# Side-chain replacements in a minibinder against bacterial polynucleotide kinase

Target, bacterial polynucleotide kinase: MGKWIGCDLDGCLAEYHDWHGPDHIGDPIPLMMSRVRAWRETGFEVRIFTARASDPKAVPPVREWLKKHGLGDMKITNEKDFEMVTCWDDRCVQVEPNTGRRVDGKLDI

Starting minibinder, 79 residues: SREEEVKRDYEEIMRLLKKGENKKALALLRRFVEDKEKYPKKLLRFMLVQVMEAMYDAGEINLKEKDEIVLEIEKKIDQ

Backbone model:
């Protein structure tokens, strides 16, 4: 299986309220953690898709957080490729393909 | 067969959720978790996610209650 699911860290898999440096990562969000575990048990690859990966010095704390929660073998990236199936992120707006329309029906404001 | 029973149990959860009977679905899931060796762990986790989403969307639980139930059931799945 070459396909993978991207899962953001801050505000998606880990609790996030404010930036406190690269060494601070919040507690796991239980429902999202359940999803990640179920996907991996199905055989899907899940990667942590995070802006933290833009700084190589910020990656080791993410790796240690993952190890702490039994996910230490997950890849950490800030880059898409053609094999990414979905991206789970609290700061995304889904658009209907080829329309420019928001799926959620909300205003841009 | 065991596979047929597991498939029927999953379909019953989904049927209850489709009807909006989310509290019944949670009660049924709790019974499945008590007999967890019958089911693949991934299936129990998928059912848990679906039931929690449905209950939250229906206003039957708040975020704190959702997290507490998820943690409780996940712990039992992993024992």
């Amino acid at each position: 299986m070459g396909k993978w699911i991207g899962c953001d860290l801050d505000g998606c898999l880990a609790e996030y309220h404010d930036w406190h440096g690269p060494d601070h990562i919040g507690d796991p969000i239980p429902l999202m953690m359940s999803r990640v575990r179920a996907w991996r048990e199905t055989g899907f690859e899940v990667r942590i898709f995070t802006a933290r990966a833009s700084d190589p010095k910020a990656v080791p704390p993410v790796r240690e957080w993952l190890k702490k929660h039994g996910l230490g073998d997950m890849k950490i990236t800030n880059e898409k490729d053609f094999e990414m199936v979905t991206c789970w992120d609290d700061r995304c707006v889904q658009v209907e393909p080829n329309t420019g329309r928001r799926v959620d029906g909300k205003l841009d404001i | 067969s065991r596979e047929e029973e597991v498939k029927r149990d999953y379909e019953e959860i989904m049927r209850l959720l489709k009807k909006g009977e989310n509290k019944k679905a949670l009660a049924l899931l709790r019974r499945f978790v008590e007999d967890k060796e019958k089911y693949p762990k991934k299936l129990l986790r998928f059912m848990l996610v679906q039931v929690m989403e449905a209950m939250y969307d229906a206003g039957e639980i708040n975020l704190k209650e959702k997290d507490e139930i998820v943690l409780e059931i996940e712990k039992k799945i992993d024992q």

The site is a helical patch of the target comprising P30, L31, S34, R35, R37, A38, W39, E41 and T42. Helix 3 of the binder runs along it from L31 to T42, while helix 4 covers the end around P30, L31 and S34.

All structures and changes in binding here come from computation, not experiment. Each round modifies the incumbent, the best design so far, and is compared with it.

## Round 1: L48S

L48S, in binder helix 3, is predicted to impair binding. L48 only grazes target S34, and the serine variant cannot be placed reliably on the target. So slight a contact explains little, though leucine may support the helix better than a small polar residue does. L48 stays.

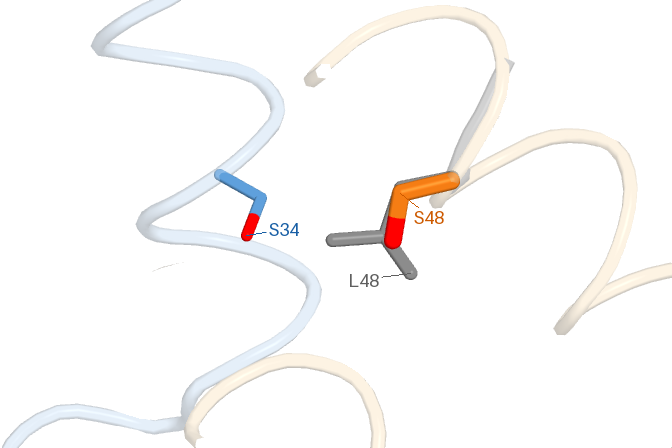
L48S overlaid on the incumbent's pose, with the old side chain in gray, the new one in orange and target S34 in blue. Here and below, any dashes link polar atoms that lie close in one sampled model; a bond that most other predictions lack is treated as absent in the text.

## Round 2: K42Y

K42Y, also in helix 3, is predicted to improve binding greatly. The lysine lies against target E41 and T42, whereas the tyrosine rests on A38 and T42. Both make a backbone hydrogen bond to target E41. The ring probably covers the small alanine and threonine side chains better than a flexible, charged chain can. This variant becomes the incumbent.

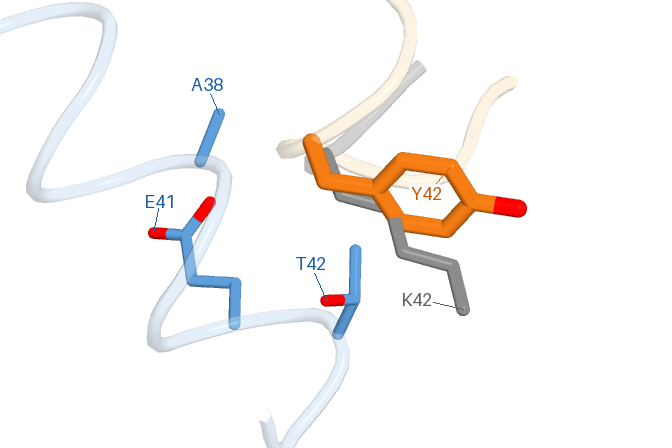
K42Y with target A38, E41 and T42.

## Round 3: F46D

F46D is predicted to impair binding severely. From helix 3, F46 nestles against target A38, W39 and T42; with aspartate, no dependable binding arrangement emerges. Trading an aromatic ring for a charge on this largely nonpolar surface likely loses packing and adds a cost for shedding water. F46 is retained.

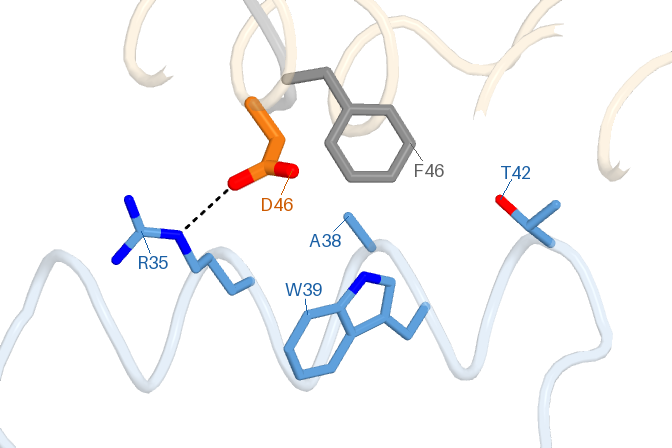
F46D with target R35, A38, W39 and T42.

## Round 4: Q50Y+D67N

Together, Q50Y+D67N are predicted to improve binding. Binder position 50, in helix 3, has no lasting target contact before or after, and position 67, in helix 4, touches target P30 either way. A neutral amide may suit the proline ring better than a carboxylate, but the contacts do not explain the gain or show which replacement supplies it. Both are carried forward.

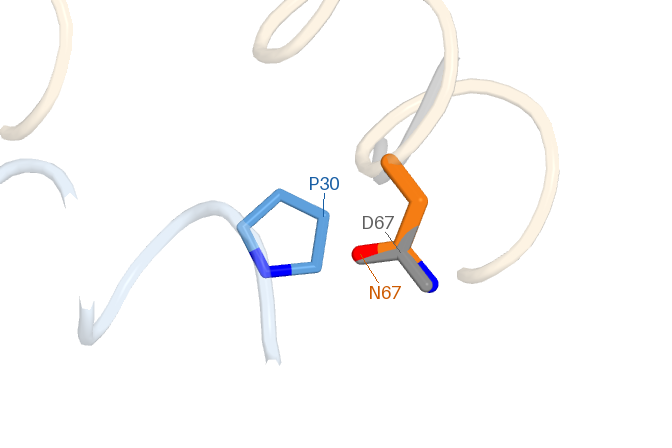
D67N beside target P30.

## Round 5: R45Q+V49F

The helix 3 pair R45Q+V49F is predicted to impair binding sharply. Binder R45 stretches over target R37, A38 and E41, forming a salt bridge with E41 while passing near the like charge of R37. Binder V49 fits among target L31, S34 and R35. The variant has no reliable pose. Glutamine cannot make the salt bridge and phenylalanine may be too bulky, so either could be responsible. Neither is kept.

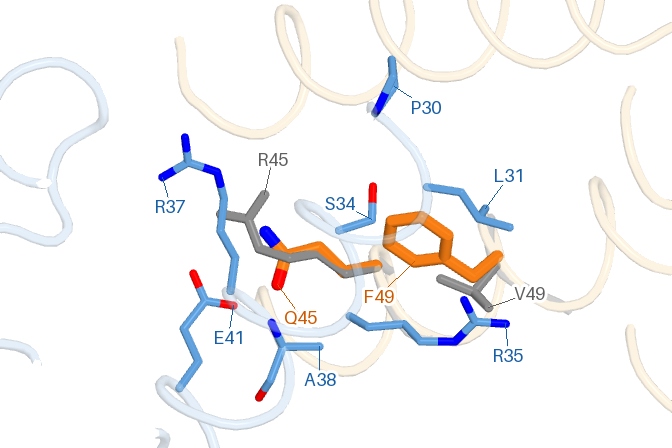
R45Q+V49F overlaid on the incumbent's pose, with target L31, S34, R35, R37, A38 and E41.

## Round 6: E53R+N67H

E53R+N67H is predicted to impair binding by a wide margin. In the incumbent, E53 on helix 3 touches target L31 and pairs with target R35, while N67 meets target P30. The variant's placement is uncertain. Turning a salt bridge into a meeting of positive charges is a plausible cause, although the histidine may contribute. The incumbent stands.

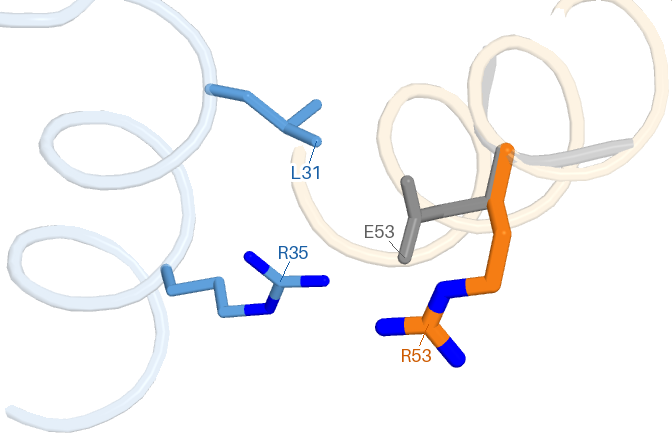
E53R overlaid on the incumbent's pose, with target L31 and R35.

## Round 7: K41G+E74D

Combining K41G+E74D is predicted to impair binding heavily. Binder position 41 only brushes target E41 in either form. On helix 4, the shorter D74 keeps the hydrogen bond to target S34 but no longer packs against it, and binder M52 loses target L31. Glycine may loosen helix 3, and aspartate also favors helices less than glutamate does, but their effects cannot be separated. Both are dropped.

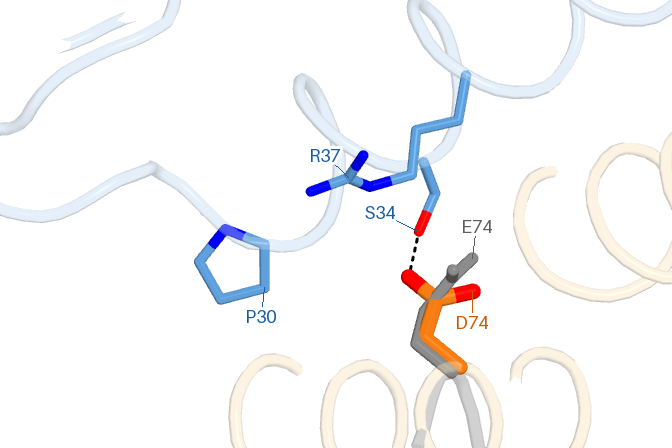
E74D with target P30, S34 and R37.

## Round 8: F46L+L71Y

F46L+L71Y is predicted to impair binding. Binder L46 still reaches target A38 but gives up W39 and T42, which the phenylalanine covers. On helix 4, Y71 fails to hold the contact that L71 makes with target P30. Thinner nonpolar packing at either end of the site could account for the result. F46 and L71 remain.

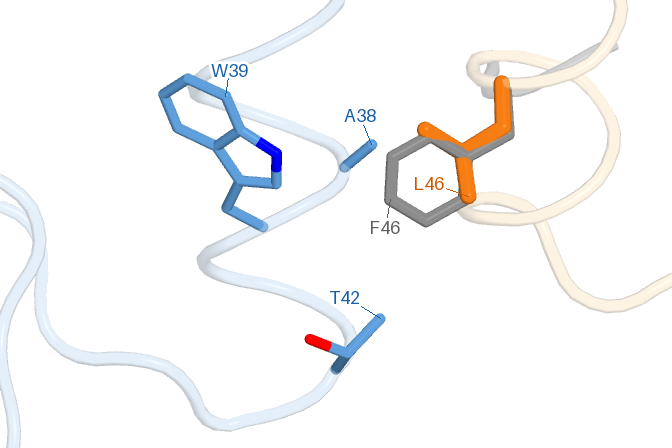
F46L with target A38, W39 and T42.

## Round 9: K66M

In helix 4, K66M is predicted to improve binding. The lysine hardly reaches target L31, whereas methionine settles against it, although binder E53 no longer touches that leucine. An uncharged, flexible chain seems the better partner for this hydrophobic residue. M66 joins the incumbent.

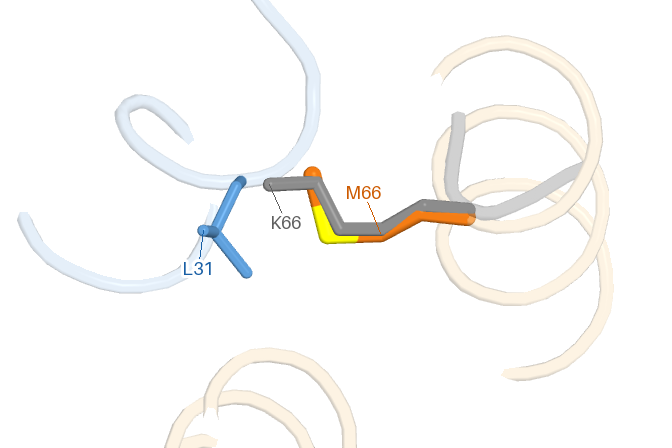
K66M beside target L31.

## Round 10: V70W+L71I

The helix 4 pair V70W+L71I is predicted to impair binding strongly. Binder V70 sits on target P30 and L31. Tryptophan stays on P30 and adds hydrogen bonds to its backbone and to target S34, but leaves L31, while binder I71 loses the leucine's hold on P30.

Binder M52 and M66 also come away from target L31, though E53 regains it. Binder E74 stops packing against target S34, and R45 nears the positive target R37. The large ring may wedge the surfaces apart at a cost its hydrogen bonds cannot repay, but it is not tested alone. The pair is rejected.

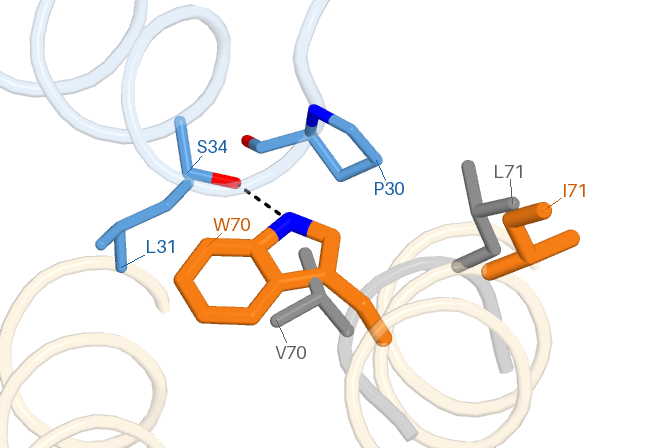
V70W+L71I with target P30, L31 and S34.

## Round 11: E74S

E74S is predicted to leave binding essentially unchanged. Serine preserves the hydrogen bond to target S34 without the glutamate's packing, which suggests that this packing is dispensable and that its loss alone does not explain round 7. The incumbent keeps E74.

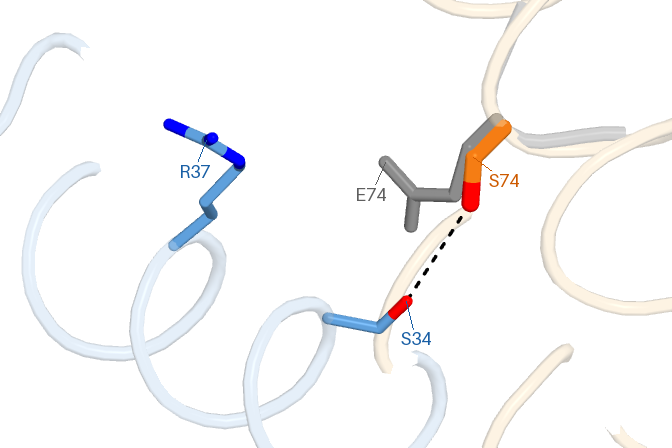
E74S with target S34 and R37.

## Round 12: K41Y+R45Y

K41Y+R45Y is predicted to impair binding greatly. Binder Y41 makes fuller contact with target E41 than the lysine does. Binder Y45 still covers target R37 and A38 but loses E41, salt bridge included. Also gone are binder Y42's backbone hydrogen bond to target E41 and the packing of binder V70 and E74 against target L31 and S34, respectively. As in round 5, losing the arginine is a likely cause that is not isolated. Neither tyrosine is adopted.

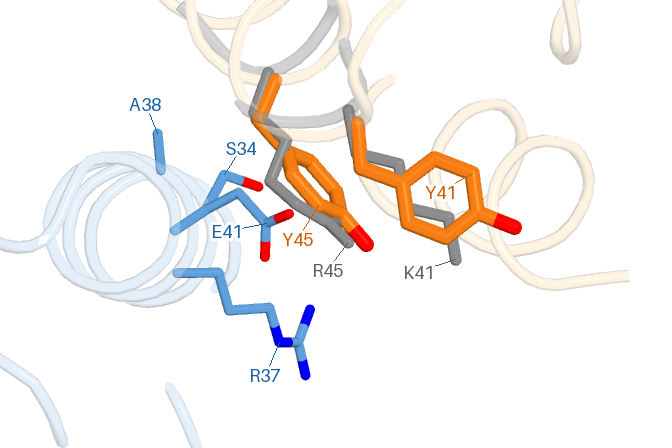
K41Y+R45Y with target S34, R37, A38 and E41.

## Round 13: N67L

On its own, N67L is predicted to impair binding severely. Leucine touches target P30, as asparagine does, while binder M52 loses target L31 and binder R45 approaches target R37. These shifts do not readily explain so large an effect, but a more hydrophobic residue is evidently no automatic gain beside this proline. N67 stays.

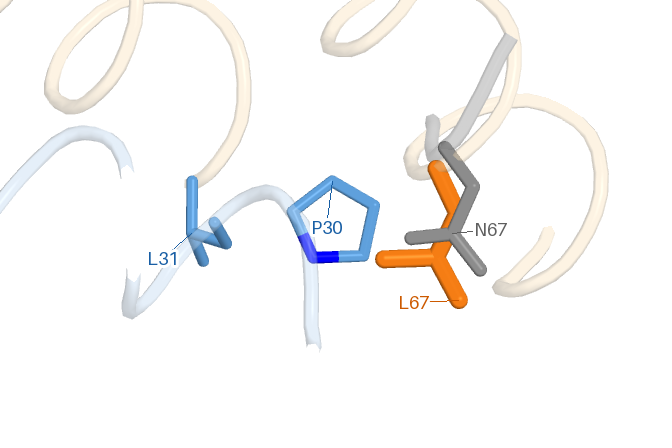
N67L with target P30 and L31.

## Round 14: V49I+N62S

With V49I+N62S, predicted binding is about the same. Binder I49 meets target L31, S34 and R35 just as valine does, and binder loop position 62 has no persistent target contact in either form. Binder M52 loses target L31 at no evident net cost. Position 49 appears to have room for a slightly larger branched residue. The incumbent is unchanged.

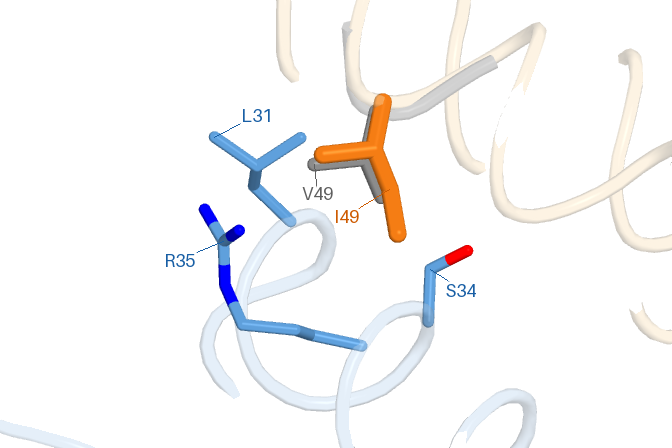
V49I with target L31, S34 and R35.

## Round 15: K41R

K41R makes no appreciable difference to predicted binding. The arginine leans on target E41, which the lysine only skims, and binder R45 moves near the like-charged target R37. These effects may cancel, or both may be minor. K41 is retained.

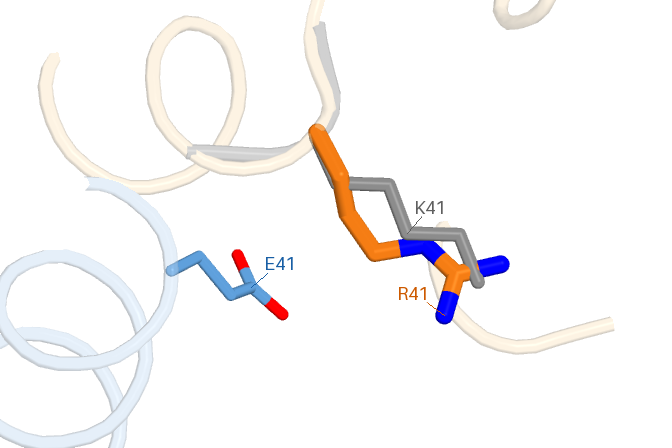
Binder K41R beside target E41.

## Round 16: E53W

E53W is predicted to impair binding sharply. The glutamate forms a salt bridge with target R35, while tryptophan finds no stable contact with the target. Together with round 6, this points to the charge pair as important, though the ring's bulk could also matter. E53 stays.

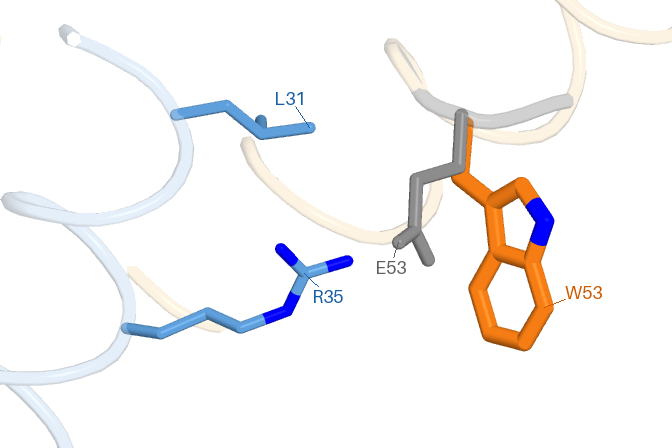
E53W with target L31 and R35.

## The best design

The last incumbent carries K42Y+Q50Y+K66M+D67N. It is predicted to bind far better than the start, and its interface is modelled with confidence.

Final sequence: SREEEVKRDYEEIMRLLKKGENKKALALLRRFVEDKEKYPKYLLRFMLVYVMEAMYDAGEINLKEMNEIVLEIEKKIDQ

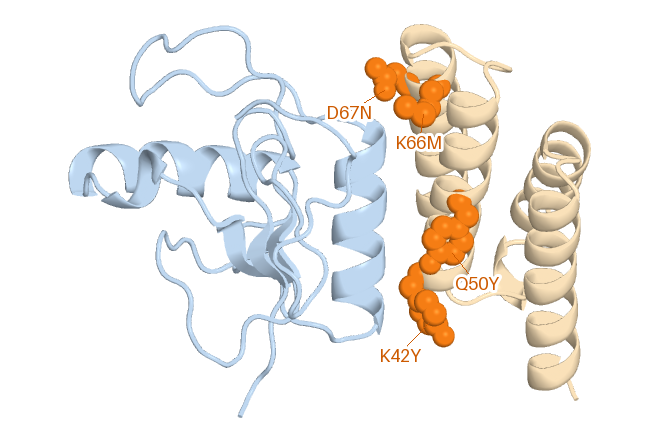
The final complex, with the target in pale blue, the binder in pale orange and the side chains that differ from the start as orange spheres.

## What this target wants from a binder

On binder helix 3, the predictions favor aromatic rings over the target's A38 and T42: tyrosine at 42, and phenylalanine at 46, which also reaches target W39. They favor complementary charges too, with binder E53 facing target R35 and, on evidence from paired replacements only, binder R45 facing target E41. Between these, position 49 suits a compact branched residue such as valine or isoleucine.

Around target P30 and L31, the favored binder surface is nonpolar and moderate in size. M66 is preferred to lysine, alongside M52, V70 and L71. Binder position 67 is an exception, where asparagine fares far better than leucine. At binder position 74, either glutamate or serine can supply the hydrogen bond to target S34.

The predictions argue against aspartate at binder position 46, serine at 48, leucine at 67 and loss of the acid at 53. Less certainly, because each comes with another replacement, they also disfavor large rings at 49, 70 or 71, leucine at 46 and glycine at 41.